User: The target is the sugar ABC transporter permease from Cyanophyceae.
Target sequence: MTGEPTIQFTFAVDDPELDDEKRQKIANKLLRELRDLDEVEKADRAEDLNPEAGSKPGFATLIGVLTAEVSMKNIKGFLSFLGDRLGDKPIKIIVEVGDKKVNIEAKSRQELLESERIVKALLGEMGSGNG
Starting binder sequence: STPRERLIASIDEAKDLFRAFGQASDALGLDPLADAAYRQIAELKAVRKKVAEAPPGEEEAVFAVMRERLQAALEVYERLLVEFPEALREQARQ

Folding the sequences together gives this model.
């Protein structure tokens, strides 16, 4: 049996004052920390998962874009970690569960932490949808 | 100690080796070596979880596979140790 199901987060700092080099440096340091973080099952550069593509729906470039797979119970810890490392930097996040995607744009640490409720509410609605 | 506890301890020791290597590589600006170490930390995190969560009745089979993945990681560590002096020499030329 595999472990409990995970939620995929695709995210990047969405600060227009950062060039590609700075976004890549932030992403590189963050990726190392995410790989050692128990709350995160798996973390990768989005470009490594999409080697033939220069972009992904929701992101015009894959430069500085990361993915993380996080179980439901660890969403709060993951978002808190991102807030601690990124502070009030604007962040764009796409949350994927099965076929469903939610786009979240957090412009502050407070908005980032509040996105947990949005994610869980949407997942709860999907889980309550009995077939 | 149980076989599970011994295997988890071995995995944790390997993670500590990679973390020390990754931190040293990062401090010296050797980004590819630091990245390689942290990819192995991520692999060992997954291995550790599978060992910890192995169901009763499946433990022997799961542990055998996870020991193989741990050994593969340790072989990567040996390769990183070989690469480290060359990376330092290349950096010193720049």
């Amino acid at each position: 049996m595999t472990g409990e199901p995970t939620i995929q987060f695709t995210f990047a700092v969405d600060d227009p004052e950062l060039d590609d080099e700075k976004r890549q440096k932030i992403a590189n340091k963050l990726l190392r920390e995410l790989r050692d973080l128990d709350e995160v099952e798996k973390a990768d550069r989005a470009e490594d998962l999409n080697p033939e593509a220069g972009s992904k729906p929701g992101f015009a470039t894959l430069i500085g874009v990361l993915t993380a797979e996080v179980s439901m119970k660890n969403i709060k810890g993951f978002l808190s970690f991102l807030g601690d490392r990124l502070g009030d930097k604007p962040i764009k996040i796409i949350v994927e569960v099965g076929d469903k995607k939610v786009n979240i744009e957090a412009k502050s640490r407070q908005e980032l932490l509040e996105s947990e409720r949005i994610v869980k509410a949407l997942l709860g609605e999907m889980g309550s949808g009995n077939g | 100690s149980t076989p599970r506890e011994r295997l988890i301890a071995s995995i944790d020791e390997a993670k500590d080796l990679f973390r020390a290597f990754g931190q040293a590589s990062d401090a010296l600006g050797l980004d590819p070596l630091a990245d390689a170490a942290y990819r192995q930390i991520a692999e060992l995190k997954a291995v550790r979880k599978k060992v910890a969560e192995a169901p009763p009745g499946e433990e022997e089979a799961v542990f055998a596979v996870m020991r193989e993945r741990l050994q593969a990681a340790l072989e990567v560590y040996e390769r990183l140790l070989v690469e480290f002096p060359e990376a330092l020499r290349e950096q010193a030329r720049q």
Both the structures and the binding effects discussed here are computed predictions, not measurements. The first variant is A42V + K45L, two substitutions in the binder's helix 2. How does it fare?

Reply: It is predicted to be strongly deleterious, so the starting design remains the baseline. There, the binder's Ala42 packs against the target's Arg35, and the side chain of Lys45 hydrogen-bonds to the backbone of the target's Leu34, Arg35, Leu37 and Val40. With both substitutions, the model no longer settles on a reliable pose, so no new contacts can be read. A likely factor is that leucine's nonpolar side chain cannot make Lys45's hydrogen bonds, though the pair doesn't show which change does the harm.

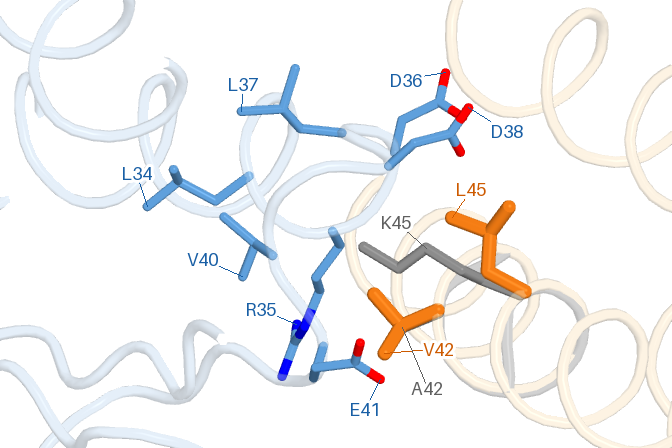
Close-up of K45L and A42V, modelled onto the baseline's pose, with the old side chains in gray, the new ones in orange and the target's residues, from Leu34 to Glu41, in blue. Dashes in these pictures mark polar contacts in a single prediction; the description keeps to bonds found in a majority of the models.

User: Next is K45M + K49I, also in helix 2. Methionine is long and flexible like lysine, but uncharged. What happens?

Reply: This variant, too, is predicted to be strongly deleterious, and the baseline stands. Lys45 loses the same hydrogen bonds to the target's backbone, while Lys49 gives up a salt bridge with the target's Glu41, on a strand. The binding pose again becomes unreliable. Methionine roughly matches lysine's length, so length alone probably isn't what position 45 needs; polarity seems to matter. Still, K49I removes a charge pair at the same time, and the two effects can't be separated.

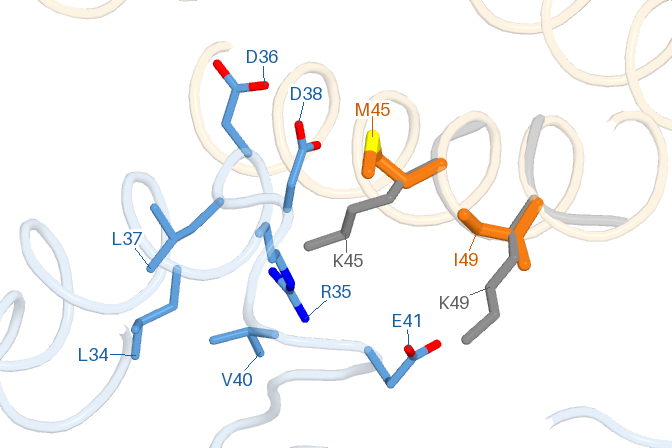
Close-up of K45M and K49I, modelled onto the baseline's pose, with the target's residues from Leu34 to Glu41.

User: Now a single substitution in helix 2: D35E. It keeps the negative charge and adds a little length. Does that matter?

Reply: It does: D35E is predicted to be deleterious, though the pose survives, and Asp35 is kept. In the baseline, Asp35 forms salt bridges with the target's Arg32 and Arg45. Glu35 still pairs with Arg45, but exchanges Arg32 for Arg35. The number of charge pairs is unchanged, so the count doesn't explain the loss; perhaps the longer side chain simply fits this spot less well.

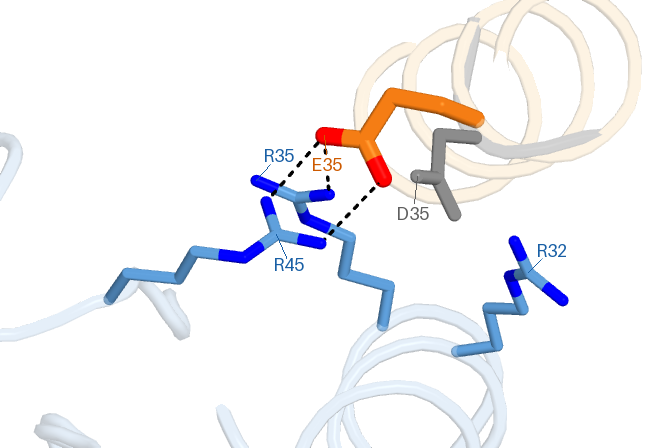
Close-up of D35E beside the target's Arg32, Arg35 and Arg45.

User: Consider D26W + D31E. Position 26 is in helix 1 and position 31 is in helix 2. Is an aromatic ring plus a longer acid any better?

Reply: No, the combination is predicted to be deleterious, and neither change is carried forward. Asp26 starts with salt bridges to the target's Lys29 and Arg32; Trp26 packs against both residues but has no charge to pair with theirs. Asp31 starts with a salt bridge to Arg32 and a hydrogen bond from its own backbone to that residue. Glu31 loses both and only grazes Asn28. Asp35 also swaps Arg32 for Arg35. Losing negative charge beside basic residues is a plausible cause, but the two substitutions aren't tested apart.

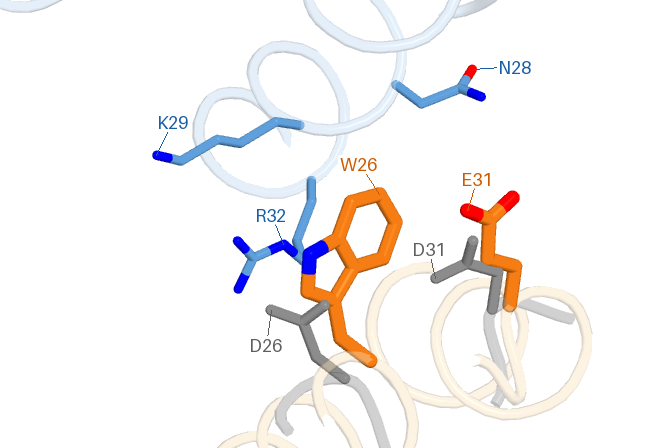
Close-up of D26W and D31E beside the target's Asn28, Lys29 and Arg32.

User: What about A42W alone, replacing a very small side chain in helix 2 with the largest one?

Reply: A42W is predicted to be strongly deleterious, so Ala42 stays. Alanine makes a modest packing contact with the target's Arg35. With tryptophan there, the model finds no dependable placement for the binder. As this is a lone substitution, the effect belongs to it, and the likeliest reason is size: the site seems unable to take so large a ring.

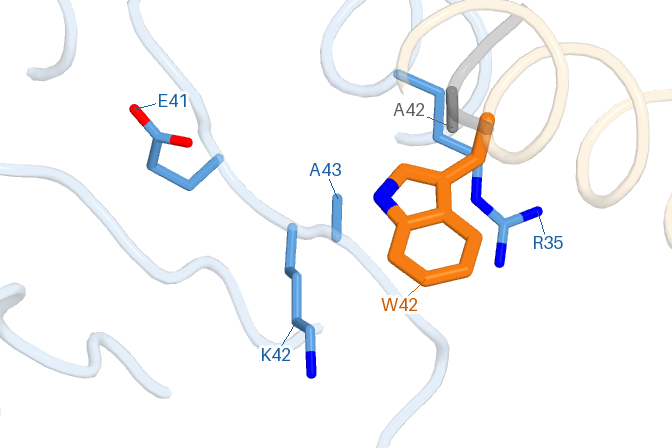
Close-up of A42W beside the target's Arg35, Glu41, Lys42 and Ala43.

User: R39I removes a positive charge from helix 2 and puts in a branched, nonpolar side chain. Which way does it go?

Reply: R39I is predicted to be beneficial, and Ile39 joins the baseline. Arg39 packs against the target's Arg35, but the two positive charges sit close together. Ile39 touches Arg35 only lightly, so the gain doesn't come from a larger contact. Relief from the repulsion between like charges is the simplest inference.

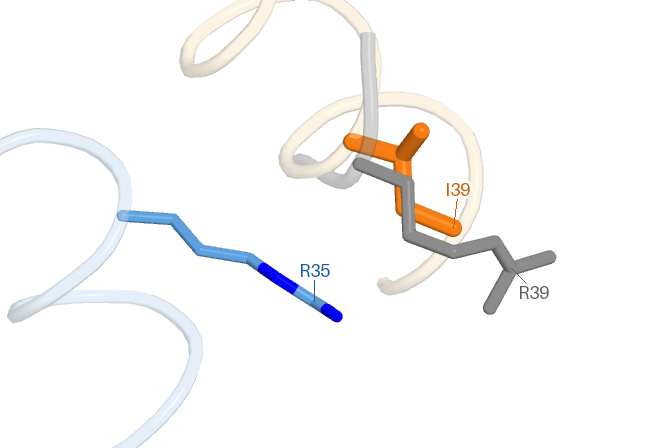
Close-up of R39I beside the target's Arg35.

User: With Ile39 in place, take Y38E + K45F. One puts an acid where a tyrosine was; the other puts an aromatic ring where a lysine was.

Reply: That variant is predicted to be strongly deleterious, and the baseline is unchanged. Tyr38 packs against the target's Arg32 and Asp36, and Lys45 holds its hydrogen bonds to the target's backbone. Neither set of contacts can be traced in the variant, whose pose is unreliable. Glu38 might attract Arg32 but would repel Asp36, while Phe45 can't replace lysine's hydrogen bonds. Either change could be responsible.

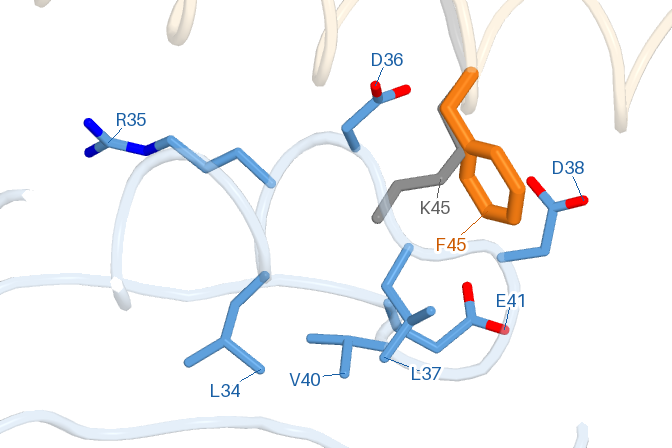
Close-up of K45F, modelled onto the baseline's pose, with the target's residues from Leu34 to Glu41.

User: Then Y38Q + I41K, both in helix 2. Gln38 is polar but uncharged, and Lys41 would bring a positive charge near the target's Asp36.

Reply: Despite that possible attraction, the pair is predicted to be strongly deleterious, and both original residues stay. Tyr38 packs against Arg32 and Asp36, and Ile41 also packs against Asp36. The variant has no trustworthy pose, so whether Lys41 would reach Asp36 is unknown. Glutamine lacks tyrosine's aromatic ring, which may cost packing, but the blame can't be assigned to one position.

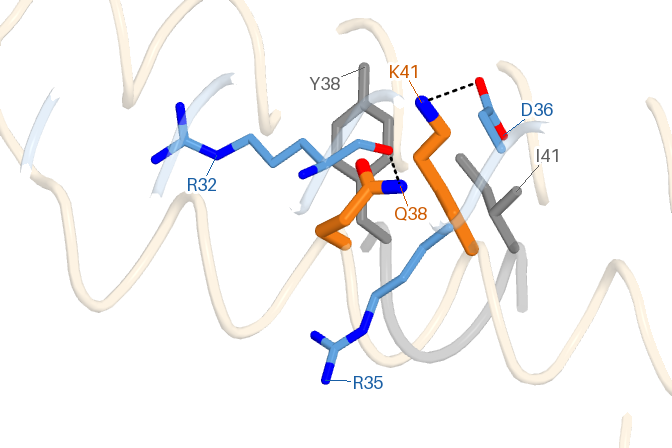
Close-up of Y38Q and I41K beside the target's Arg32, Arg35 and Asp36.

User: Next come four substitutions together: A9R in helix 1, A42M in helix 2, and E68G and V76A in helix 3. What is the result?

Reply: Together they are predicted to be beneficial, and all four enter the baseline. Positions 9, 68 and 76 have no steady contact with the target before or after. At position 42, alanine packs only against the target's Arg35, whereas Met42 also reaches the target's Lys42 and Ala43. Tyr38 and Ile39 now pack against Arg35 as well. Methionine's longer nonpolar side chain plausibly helps by covering more surface, but the four changes aren't separated, so A42M can't claim the whole gain.

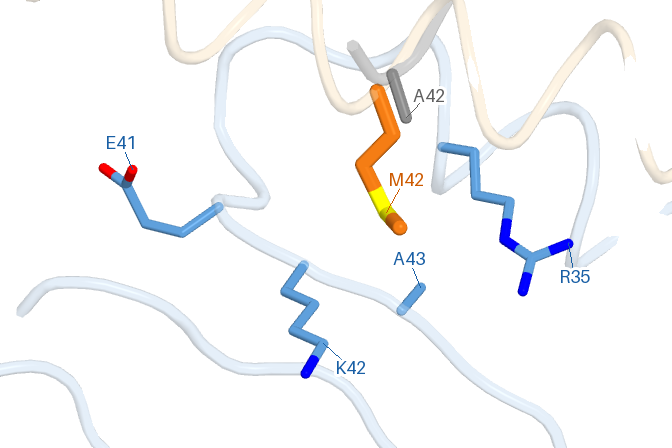
Close-up of A42M beside the target's Arg35, Glu41, Lys42 and Ala43.

User: From this new baseline, try R19E + D35E + I39D + M42Q. Position 19 is in helix 1; the others are in helix 2.

Reply: The set is predicted to be strongly deleterious, and none of it is kept. Arg19 forms a salt bridge with the target's Asp36, Asp35 pairs with Arg32 and Arg45, and Ile39 and Met42 pack against Arg35. No reliable pose remains to show what replaces these contacts. The clearest chemical problem is R19E, which would set a negative charge against Asp36, but with four changes at once its share is unknown.

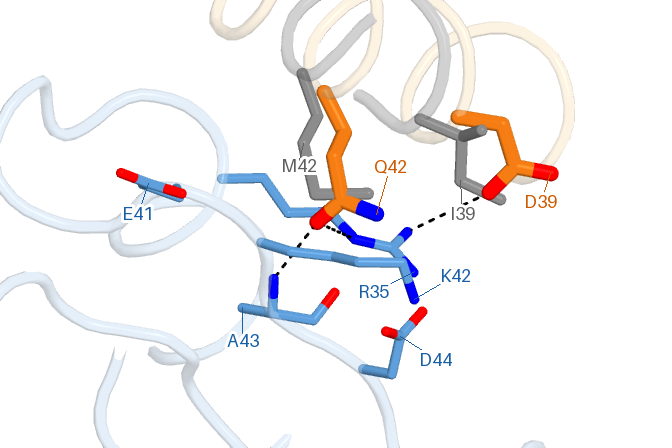
Close-up of M42Q and I39D beside the target's Arg35, Glu41, Lys42, Ala43 and Asp44.

User: Does D35E behave differently by itself, now that Ile39 and Met42 are in the baseline?

Reply: It is still predicted to be deleterious, so Asp35 remains. Glu35 again holds Arg45 and trades Arg32 for Arg35. This time it also comes close to the target's Asp48, another negative charge, and Tyr38 loses its packing on Arg35. Repulsion from Asp48 may contribute here, although it wasn't seen when D35E was tried in the starting design.

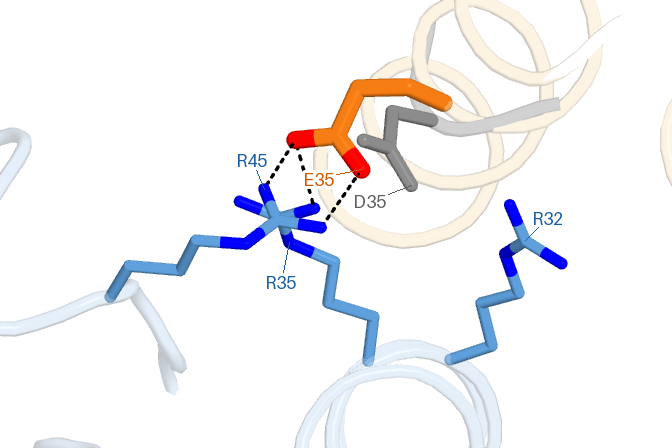
Close-up of D35E in the updated baseline, beside the target's Arg32, Arg35 and Arg45.

User: Now K15R + R19Q in helix 1, with A34L + D35Y in helix 2.

Reply: This combination is predicted to be strongly deleterious, and the baseline holds. Lys15 and Ala34 begin with only slight contacts, to Asp36 and Arg32 respectively. Arg19 and Asp35 have more to lose: each forms salt bridges that an uncharged glutamine or tyrosine can't make. That loss of charge is a reasonable explanation, but the pose is too uncertain to confirm it or to judge Leu34.

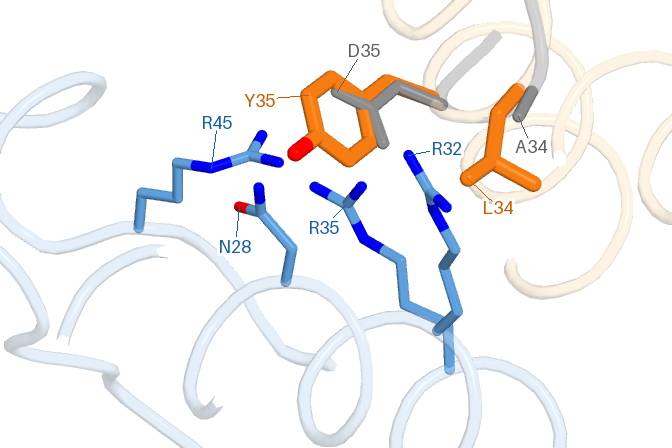
Close-up of D35Y and A34L, modelled onto the baseline's pose, with the target's Asn28, Arg32, Arg35 and Arg45.

User: How about D26E + D35Q + I41W + M42F? That lengthens one acid, neutralizes another and adds two aromatic rings.

Reply: It is predicted to be strongly deleterious, and all four baseline residues stay. Asp26 and Asp35 supply salt bridges to the target's basic residues, Ile41 packs against Asp36, and Met42 lies along Arg35, Lys42 and Ala43. The variant yields no pose clear enough to compare. Gln35 gives up a charge, and the two rings may be too bulky, but the contacts can't rank these possibilities.

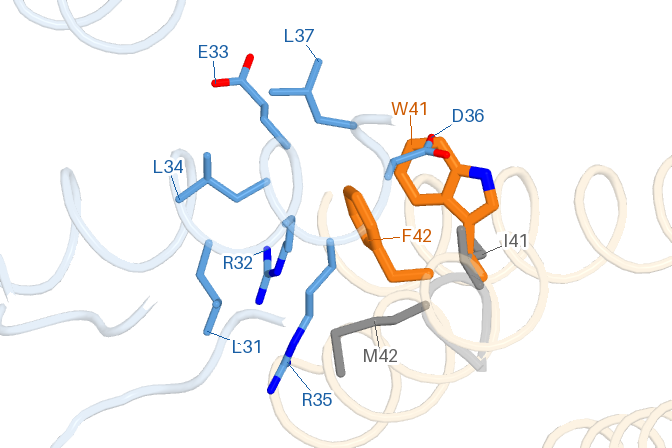
Close-up of M42F and I41W, modelled onto the baseline's pose, with the target's residues from Leu31 to Leu37.

User: D35N is a cleaner test: nearly the same size, but no negative charge. What does it show?

Reply: D35N is predicted to be deleterious, and Asp35 is retained. The salt bridges with Arg32 and Arg45 disappear, leaving Asn35 with a hydrogen bond to Arg32. Since size barely changes, the result suggests that the negative charge itself is valuable among these arginines.

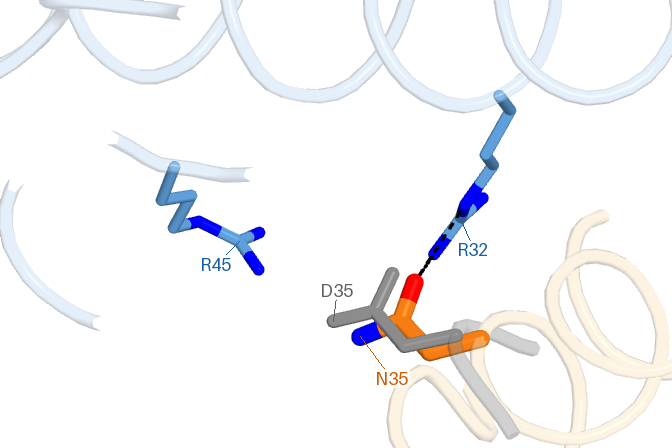
Close-up of D35N beside the target's Arg32 and Arg45.

User: Next is P32E + A34V, both in helix 2.

Reply: The pair is predicted to be beneficial, and both substitutions join the baseline. Position 32 has no steady contact with the target in either version. Val34 packs against Arg32, which Ala34 only brushed. There are trade-offs: Asp31 loses its salt bridge with Arg32, and Asp35 exchanges Arg32 for Arg35. The larger nonpolar side chain at 34 may account for some of the gain, but P32E isn't tested separately.

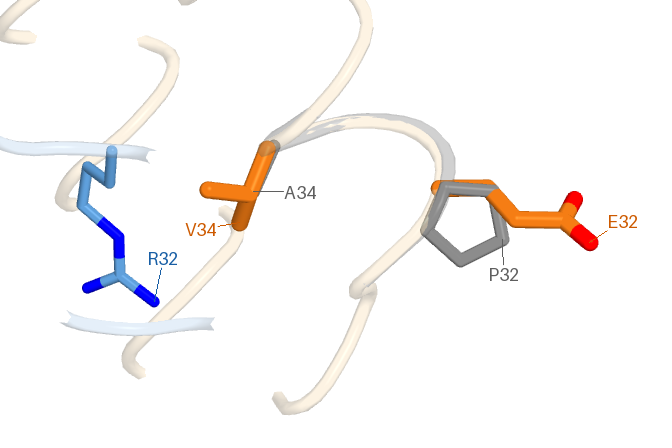
Close-up of A34V and P32E beside the target's Arg32.

User: Try M42A + A73G, then. Position 73 is in helix 3.

Reply: This one is predicted to be deleterious, so Met42 and Ala73 stay. Met42 now packs against the target's Arg35 and Lys42; Ala42 keeps only Arg35. Position 73 has no steady contact with the target either way. The smaller side chain's lost packing is the likely reason, with some doubt because A73G comes along.

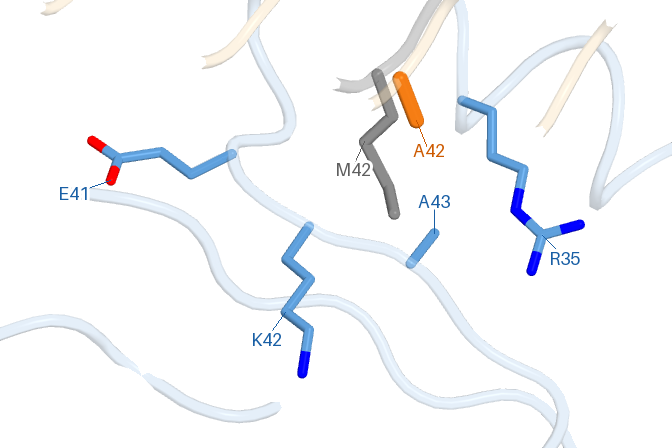
Close-up of M42A beside the target's Arg35, Glu41, Lys42 and Ala43.

User: And S1Q + S10G + K15I + M42A? Position 1 is in a loop, and 10 and 15 are in helix 1.

Reply: It is predicted to be strongly deleterious, with nothing carried forward. Ser1 and Ser10 make no steady contact with the target, Lys15 only skims Asp36, and Met42 packs against Arg35 and Lys42. The variant's pose is unreliable. M42A gives up packing and K15I gives up a positive charge near Asp36, but these modest contacts don't fully explain so large a drop.

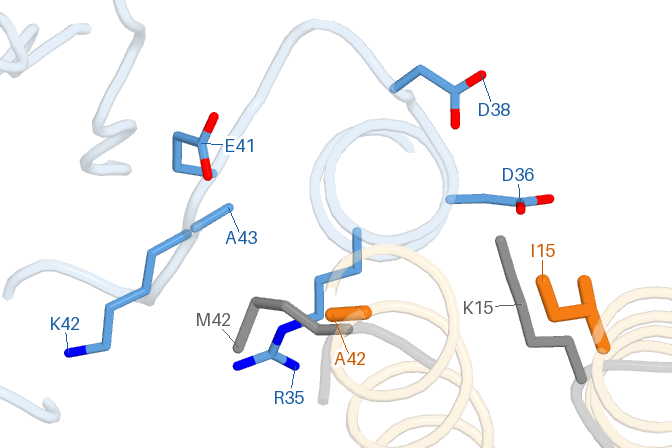
Close-up of M42A and K15I beside the target's Arg35, Asp36, Asp38, Glu41, Lys42 and Ala43.

User: What of K15E + V34I + I39E + M42T?

Reply: That set is predicted to be strongly deleterious, and the baseline stays put. Lys15 lies near Asp36, Val34 packs against Arg32, Ile39 against Arg35, and Met42 against Arg35 and Lys42. Again, no clear pose emerges. K15E would place a negative charge near Asp36, a plausible source of repulsion, but no single substitution can be blamed.

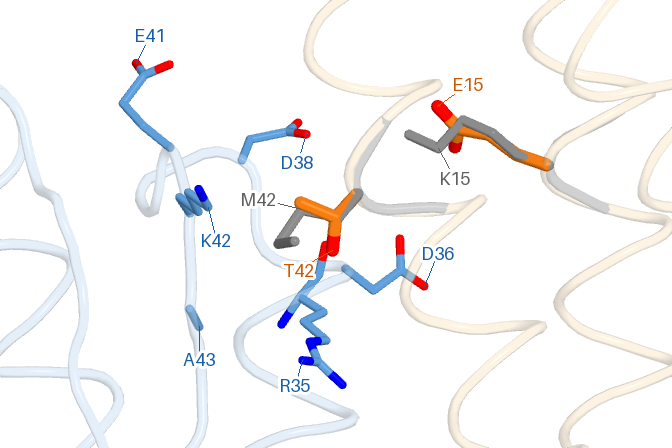
Close-up of M42T and K15E, modelled onto the baseline's pose, with the target's Arg35, Asp36, Asp38, Glu41, Lys42 and Ala43.

User: Which design is best overall, and what does this target want from a binder?

Reply: The best is the baseline reached with P32E + A34V, which also carries R39I, A9R, A42M, E68G and V76A. Compared with the start, it is predicted to be strongly beneficial, with a confidently modelled interface.
Final binder sequence: STPRERLIRSIDEAKDLFRAFGQASDALGLDELVDAAYIQIMELKAVRKKVAEAPPGEEEAVFAVMRGRLQAALEAYERLLVEFPEALREQARQ

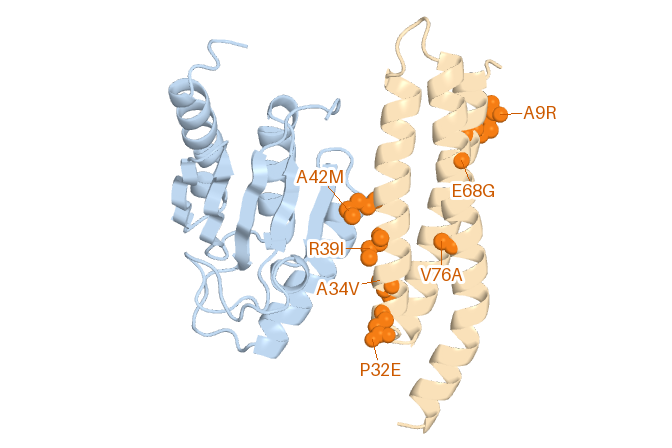
The whole final complex, with the target in pale blue, the binder in pale orange and the side chains that differ from the start as orange spheres.

The predictions favor a helix 2 that matches charges at its ends and packs between them. Position 35 wants aspartate: glutamate and asparagine each do worse alone. Position 45 appears to want lysine, whose side chain hydrogen-bonds to the target's backbone; leucine, methionine and phenylalanine all fail there, though always alongside another change. Arg19 and Lys49 pair with the target's Asp36 and Glu41, and Asp26 with Arg32, so their charges look worth keeping.

Between them, medium-sized nonpolar side chains look best: Val34, Ile39, Ile41 and Met42, with Tyr38 adding an aromatic ring. The support for Val34 and Met42 comes from grouped changes.

What to avoid is a positive charge at position 39, facing the target's Arg35, and tryptophan at position 42. Reversing the charge at 15 or 19, near Asp36, also looks risky, but those substitutions were only tried in groups.